The target is the gliding motility-associated protein GldM C-terminal domain-containing protein from Spirosomataceae.

Target sequence: MNTATYFLSLVLYYLASLTGNPGTSRFQHCAAAFLGSGMIVNEYTPSGKCSVTMKATGDLSVQTVDLGRAGAKAVEPIAFRIAIRDKDTKTLLSFSGEAMKKIAIEKVLARCKKGDAIILLTTDETYALPHNEIQVQ

Starting nanobody, numbered sequentially along the chain: EVQLQESGGGLVQAGGSLRLSCAASGRTGSIYFRGWFRQAPGKEREFVAEIDIRLGRTYYADSVKGRFTISRDNAKNTVYLQMNSLKPEDTAVYYCAALAAVPDLRYYWGQGTQVTVSS

Here is the predicted structure of the unmutated complex.
């Protein structure tokens, strides 16, 4: 199985699993979280995981990806919001009320403790962000 | 605005089962998470379970893992909480919740449904 076929299968899998929601638009673009130029998810598959340490630095962004034969390639940053899931209460807390296209991850981590999760929420329903949870280690 | 309506609460003996339902209406297209919280008399509201409506990922409080299951029926715009192996400490008012990201990031709450587990 070549890389392009593998990534296309993943996109179709994610879109199929999401298209059953009443009142939602069909996703037209896949996205991923990036820290600087590096994609955070360890693999762009249904079992992919995202993590950062409390000492992580750099610009956090969400970018659309082109799922080609060379794997997922960043194309364009998109707007997102951040919530933080508290490890103890499991409650989601808003990080900020305004959408953004990038933020220094240090600012987000200042509101986190080890074990929390950073949750990325796109503001446009047409973007799919399947790896939207970043575990803080 | 999002409106949430719980149903399915009641009285049940310890060891029993109960299924809660939460129907959503209004501007539901911006909802990312649907879930359940509970509040016992004299205590703060605590998290029970949540489902990412778009991705299907589920989250549970440690005290209910393995006993409670959250699920969704997107055609009916409804989420369910299947509660098995109920204990007296599960007695509470159960609130369904929805997290919307547009126009701003906030929770919407239902009115609550009483669950009472007798020993």
């Amino acid at each position: 199985m070549n890389t392009a076929t593998y990534f296309l299968s993943l996109v179709l899998y994610y879109l199929a699993s999401l298209t059953g929601n009443p009142g939602t638009s069909r996703f037209q673009h896949c996205a991923a979280a990036f820290l600087g130029s590096g994609m955070i998810v360890n693999e762009y598959t249904p079992s992919g995981k995202c993590s950062v340490t409390m000492k992580a630095t750099g610009d956090l962004s969400v970018q659309t990806v082109d799922l080609g034969r060379a794997g997922a390639k960043a194309v364009e940053p998109i707007a997102f919001r951040i919530a933080i899931r508290d490890k103890d209460t499991k409650t989601l807390l808003s990080f900020s009320g305004e959408a953004m296209k990038k933020i220094a991850i240090e600012k987000v981590l200042a509101r986190c403790k080890k074990g929390d999760a950073i949750i990325l929420l796109t503001t446009d329903e047409t973007y799919a962000l399947p790896h939207n949870e970043i575990q803080v280690q | 605005e999002v409106q949430l309506q719980e149903s399915g609460g009641g009285l049940v003996q310890a060891g029993g089962s109960l299924r809660l339902s939460c129907a959503a209406s209004g501007r539901t297209g911006s909802i990312y998470f649907r879930g359940w919280f509970r509040q016992a008399p004299g205590k703060e509201r605590e998290f029970v379970a949540e489902i990412d409506i778009r991705l299907g990922r589920t989250y549970y409080a440690d005290s209910v893992k393995g006993r409670f299951t959250i699920s969704r029926d997107n055609a009916k715009n409804t989420v369910y909480l299947q509660m098995n192996s109920l204990k007296p400490e599960d007695t509470a008012v159960y609130y369904c919740a929805a997290l919307a990201a547009v126009p701003d990031l906030r929770y919407y709450w239902g009115q609550g449904t009483q669950v009472t587990v007798s020993s």

Every structure and every effect on binding described here is computed rather than measured.

The first candidate carries R54Q in CDR2. Once this mutation is made, the predicted interaction with the target is about as strong as in the starting design. The binder's Arg54 only grazes the target's Thr122 and Glu125, whereas the shorter, neutral glutamine rests against the target's Phe27. The binder also shifts: its Arg27 forms a salt bridge with Glu125, its Ser30 packs against that same glutamate, and its Leu105 meets the target's Arg81. These new contacts bring no net gain, so the starting design stays.

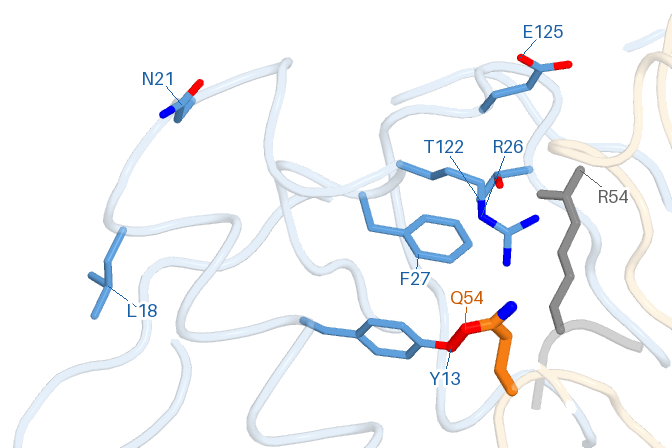
R54Q is shown with the old side chain in gray, the new one in orange and target residues in blue, including Phe27, Thr122 and Glu125. These views use one predicted model apiece and draw its polar contacts as dashes; the text goes by what most predictions agree on, which may be fewer bonds.

The binder is next changed by R57G, also in CDR2, and predicted binding is impaired. Arg57 forms a salt bridge with the target's Glu133. Glycine has no side chain to pair with that negative charge, and the model can no longer place the binder with confidence. The lost charge pair is a likely cause, though a more flexible loop could contribute. Arg57 is kept.

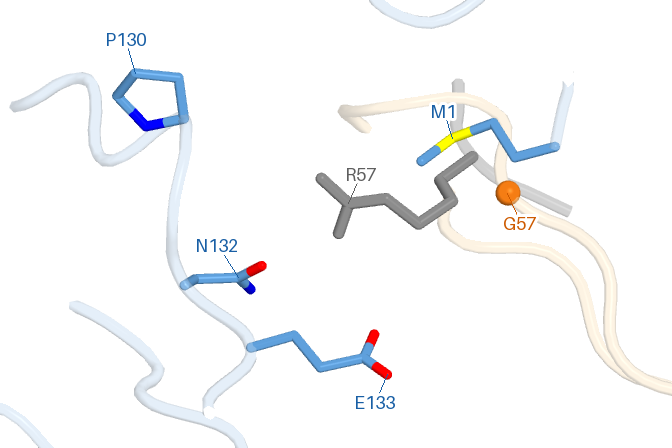
R57G is shown with target residues Pro130, Asn132 and Glu133.

With D104E in CDR3, computed binding stays about where it was. The binder's Asp104 only brushes the target's Arg81. Glutamate carries the same charge on a longer arm, yet it finds no lasting partner on the target. An opposite charge nearby evidently does not guarantee a salt bridge, and the mutation is not adopted.

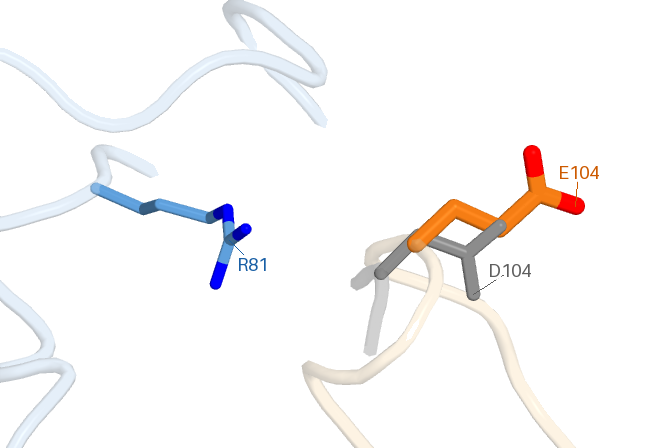
D104E is shown with the target's Arg81.

L55I in CDR2 is likely a wash for predicted binding. The binder's Leu55 packs against the target's Pro130. Isoleucine, equally hydrophobic but branched closer to the backbone, makes only glancing contact with the target's Tyr14, Leu18, Pro130 and Asn132. The exact fit against the proline seems to matter little, and Leu55 stays.

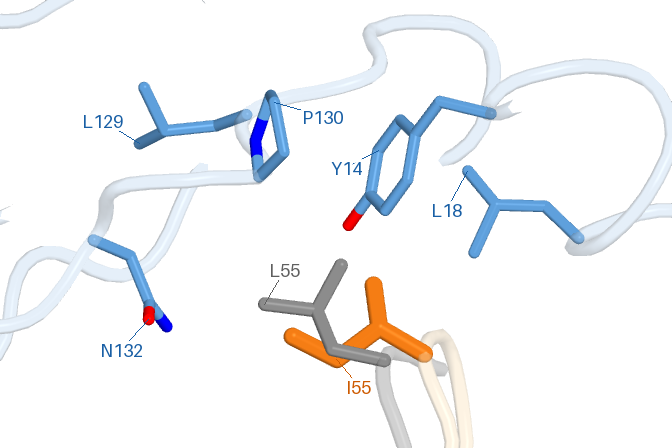
L55I is shown with target residues Tyr14, Leu18, Pro130 and Asn132.

Relative to the best design so far, Y32E in CDR1 makes the nanobody a poorer binder in the prediction. Tyr32 packs against the target's Leu121 and Thr122 and hydrogen bonds to Thr122, including its backbone. With glutamate, no reliable binding arrangement emerges. This strand of the target probably suits tyrosine because it offers both a nonpolar surface for the ring and polar partners, while glutamate brings a charge and little to pack with. Tyr32 is retained.

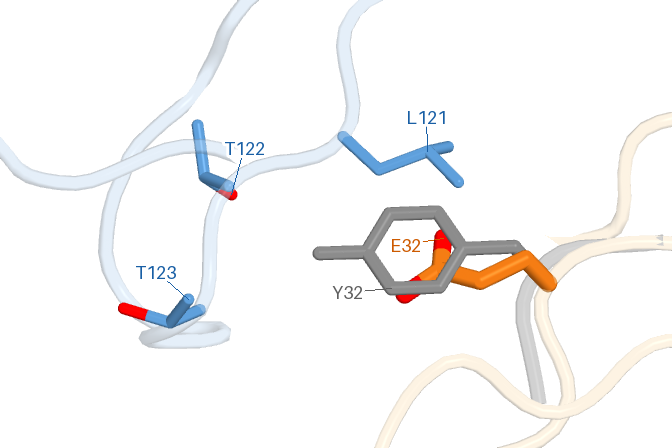
Y32E is shown with target residues Leu121, Thr122 and Thr123.

When L99E is introduced into CDR3, predicted binding declines sharply. The binder's Leu99 lies against the target's Leu92, a simple hydrophobic pairing, and the glutamate variant has no convincing pose. Pressing a carboxylate against a leucine would strip away its water without supplying a polar partner, which may explain the size of the loss. The mutation is dropped.

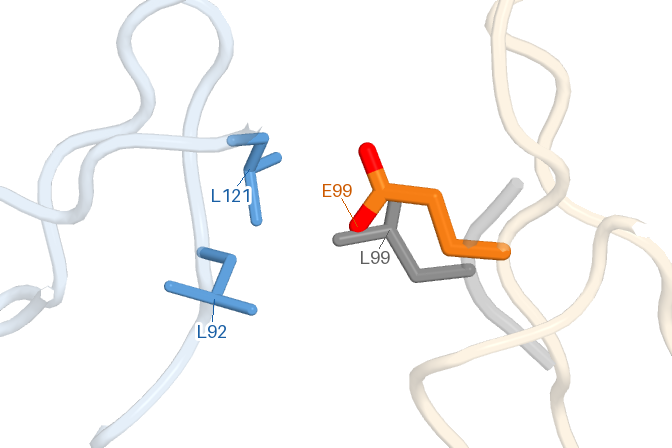
L99E is shown with target residues Leu92 and Leu121, with the variant laid onto the earlier design's pose.

The next candidate combines I53L and R57Y in CDR2. Once they are made, the modelled interaction is severely undermined. The binder's Ile53 has no lasting contact with the target, while its Arg57 supplies the salt bridge to Glu133, and after the change the binder's placement is uncertain. Tyrosine, like glycine earlier, lacks the positive charge, which fits a need for that bridge. However, I53L could also disturb the loop, and the pair cannot be separated here. Neither is kept.

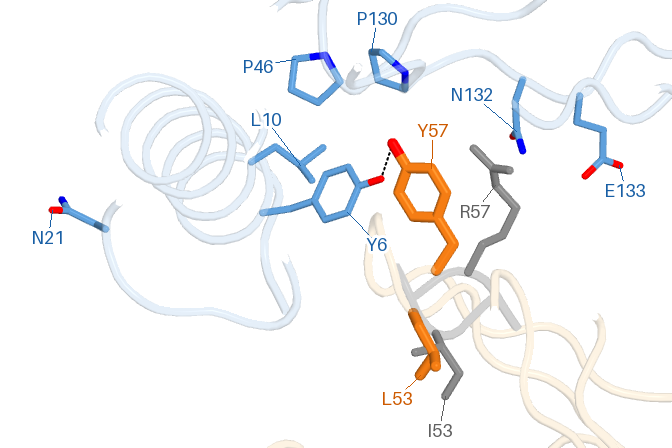
R57Y and I53L are shown with target residues including Pro130, Asn132 and Glu133.

The binder is then changed by L99P in CDR3, and what follows is weaker predicted binding. Where leucine packs on the target's Leu92, proline leaves the model without a dependable complex. Proline is nonpolar, but it is shorter and constrains the backbone. Taken with the glutamate result, this suggests that the position needs a hydrophobic side chain with leucine's reach and shape, so Leu99 remains.

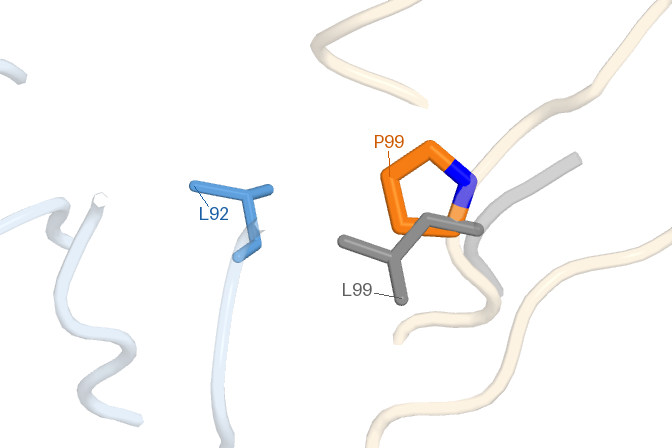
L99P is shown with the target's Leu92.

With G29Y in CDR1 and D104N in CDR3 together, predicted binding goes up. The binder's Gly29 lightly touches the target's Glu125, and the tyrosine that replaces it holds no steady contact. At position 104, neutral asparagine packs against the target's Gly97, in place of aspartate's faint contact with Arg81.

The surrounding contacts rearrange too. The binder's Tyr32 gains a hydrogen bond to Arg81, and its Arg54 gains one to the backbone of Thr122. Its Ala101 now packs on Arg81, while the backbone hydrogen bonds from Ala101 and Pro103 to that arginine disappear, as does the packing of Leu55 on Pro130. This candidate alone cannot show which mutation is responsible. Both are carried forward in the new best design so far.

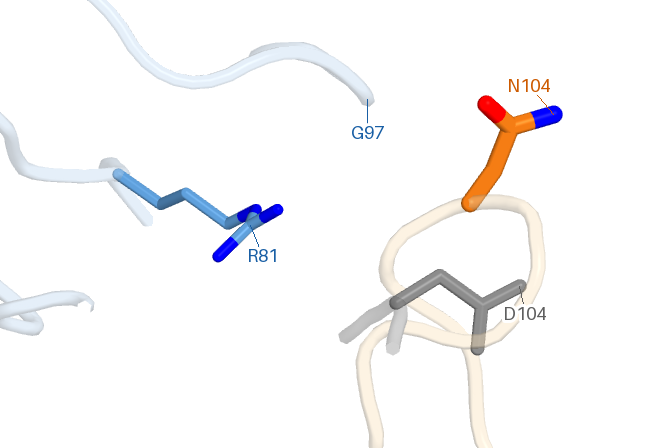
D104N is shown with target residues Arg81 and Gly97.

R34M in CDR1 is predicted to be an improvement. Neither arginine nor methionine holds a steady contact with the target, so the contacts do not explain the gain. Replacing a charged side chain with a nonpolar one might help the nanobody's own packing, but that is conjecture. Met34 joins the best design so far.

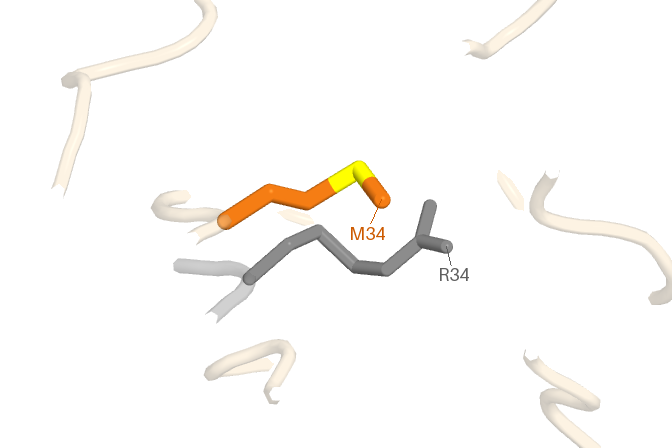
R34M is shown, with no target residue close enough to be drawn.

Relative to that design, Y29G in CDR1 gives a roughly equivalent binder in the model. It reverses the earlier mutation, trading a tyrosine with no lasting target contact for a glycine that skims the target's Glu125. Since the tyrosine can go at little cost, D104N is the likelier source of the pair's gain, although this comparison is made with Met34 present. The reversal offers no advantage, so Tyr29 stays.

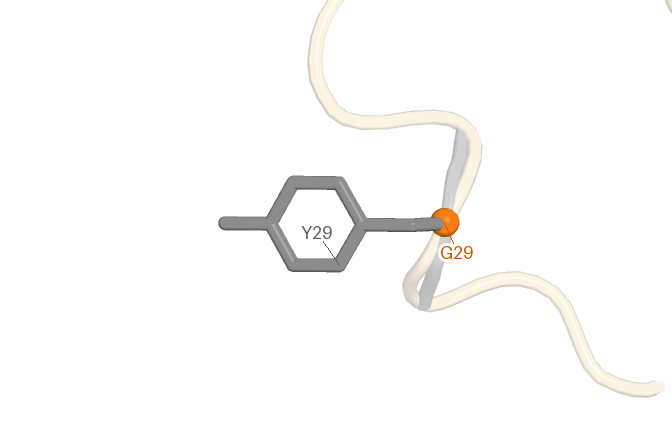
Y29G is shown, with no target residue near enough to appear.

When R54K is introduced into CDR2, predicted binding holds steady. By now the binder's Arg54 hydrogen bonds to the target's Thr122, including its backbone, and packs against Glu125. Lysine keeps the charge but only grazes the target's Phe27 and Thr122, while the binder's Leu105 gains a backbone-to-backbone hydrogen bond with Gly97. As with glutamine earlier, another long polar side chain appears acceptable here. Arg54 is left in place.

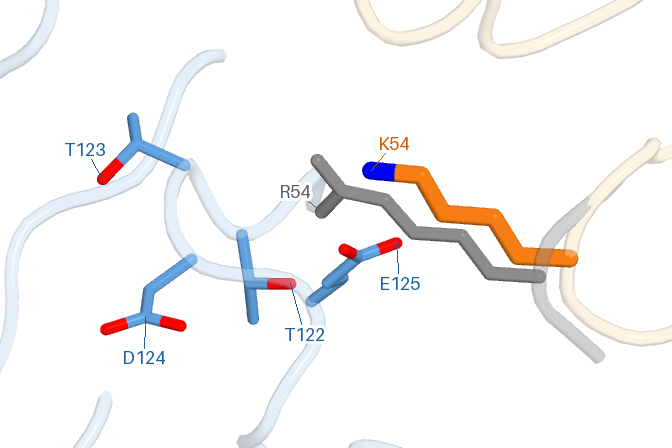
R54K is shown with the target stretch from Thr122 to Glu125.

Once F33L is made in CDR1, the computed interaction is weakened. The binder's Phe33 spans the target's Leu92 and Ile119, but leucine reaches only Leu92. The binder's Leu105 also loses its backbone hydrogen bond to the target's Ser94. Being hydrophobic is apparently not enough, as this patch seems to need the breadth of the aromatic ring. Phe33 is kept.

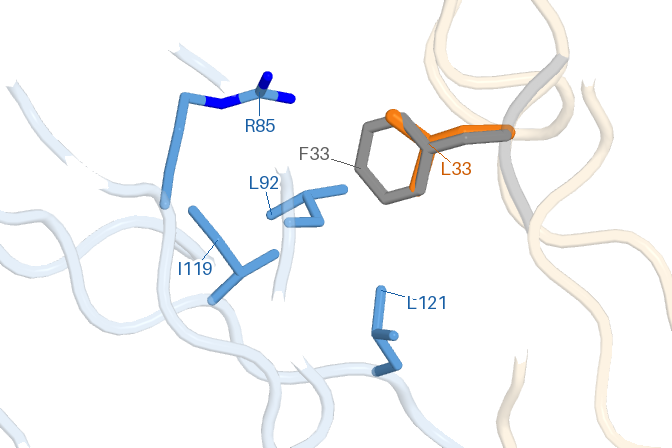
F33L is shown with target residues Arg85, Leu92, Ile119 and Leu121.

The binder is changed by R54G in CDR2 together with Y107W in CDR3, and a large impairment of predicted binding follows. Glycine gives up the arginine's contacts with the target's Thr122 and Glu125. Tryptophan still packs on the target's Leu92, as tyrosine does, and hydrogen bonds to its backbone. The binder's Glu50 also gains packing on Leu92, and its Leu105 packs on Gly97 and forms a backbone hydrogen bond with it.

Added contacts clearly need not mean a better design. Glycine may loosen CDR2 in a way that glutamine and lysine do not, or the bulkier tryptophan may fit poorly. Neither mutation is tested alone, and both are discarded.

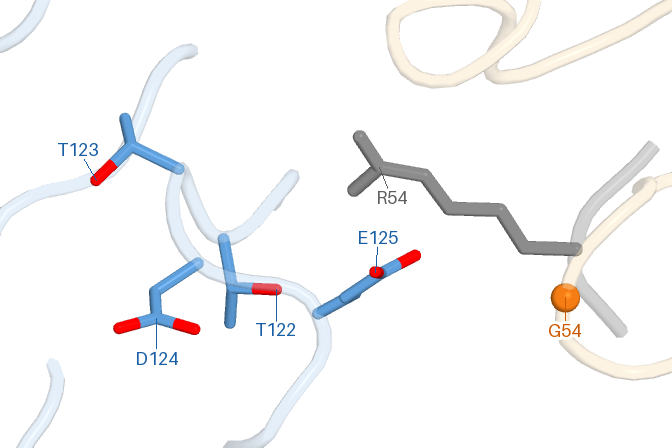
R54G is shown with target residues Thr122, Thr123, Asp124 and Glu125.

With P103D in CDR3, predicted binding rises. The binder's Pro103 lies at the fringe of the target's Arg81 and Gly97, and aspartate keeps only the light touch on Gly97. No salt bridge to Arg81 appears, so direct contacts do not account for the result. Removing the proline may let the loop settle more comfortably. The mutation is adopted.

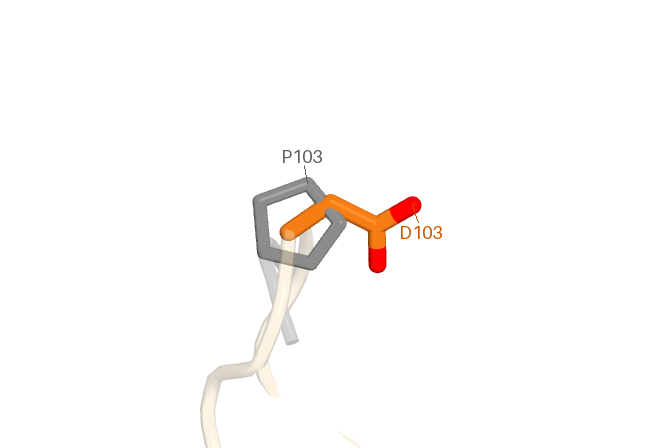
P103D is shown, with no target residue within drawing range.

The best design overall carries G29Y, R34M, P103D and D104N. It is predicted to bind far better than the starting nanobody, and its interface is modelled with confidence.

Final sequence: EVQLQESGGGLVQAGGSLRLSCAASGRTYSIYFMGWFRQAPGKEREFVAEIDIRLGRTYYADSVKGRFTISRDNAKNTVYLQMNSLKPEDTAVYYCAALAAVDNLRYYWGQGTQVTVSS

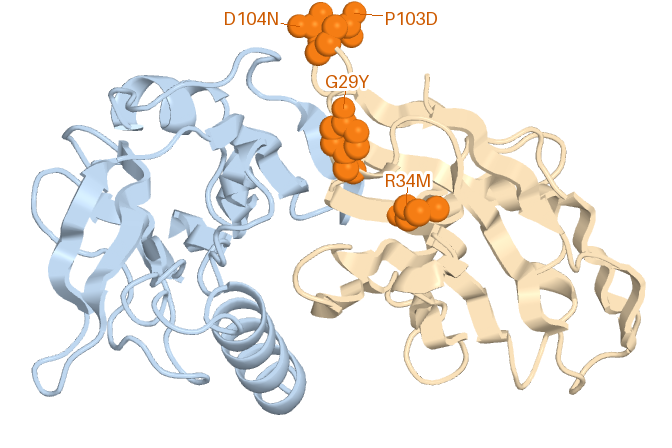
The final complex is shown with the target in pale blue, the binder in pale orange and the side chains that differ from the start as orange spheres.

The predictions favor a binder that covers the target's hydrophobic strand residues Leu92, Ile119 and Leu121. On the binder, that means a broad aromatic ring at Phe33, a leucine-shaped side chain at Leu99, and Tyr32, which combines packing with hydrogen bonds to the target's Arg81 and Thr122. The binder's Leu105 and Tyr107 extend this cover in the model. Around it, the predictions favor the binder's positively charged Arg57 opposite the target's Glu133, which the binder's Tyr59 also hydrogen bonds. The binder's Glu50 and Asp62 pair with the target's Arg85 and Lys90, although their importance is untested.

The predicted gains come from positions with little or no direct contact: methionine at binder position 34, aspartate at 103 and probably asparagine at 104. Binder position 29 accepts glycine or tyrosine, 55 accepts leucine or isoleucine, and 54 tolerates long polar side chains. The predictions argue against glutamate at 32 or 99, proline at 99, shrinking Phe33 to leucine, giving up Arg57, and combining glycine at 54 with tryptophan at 107.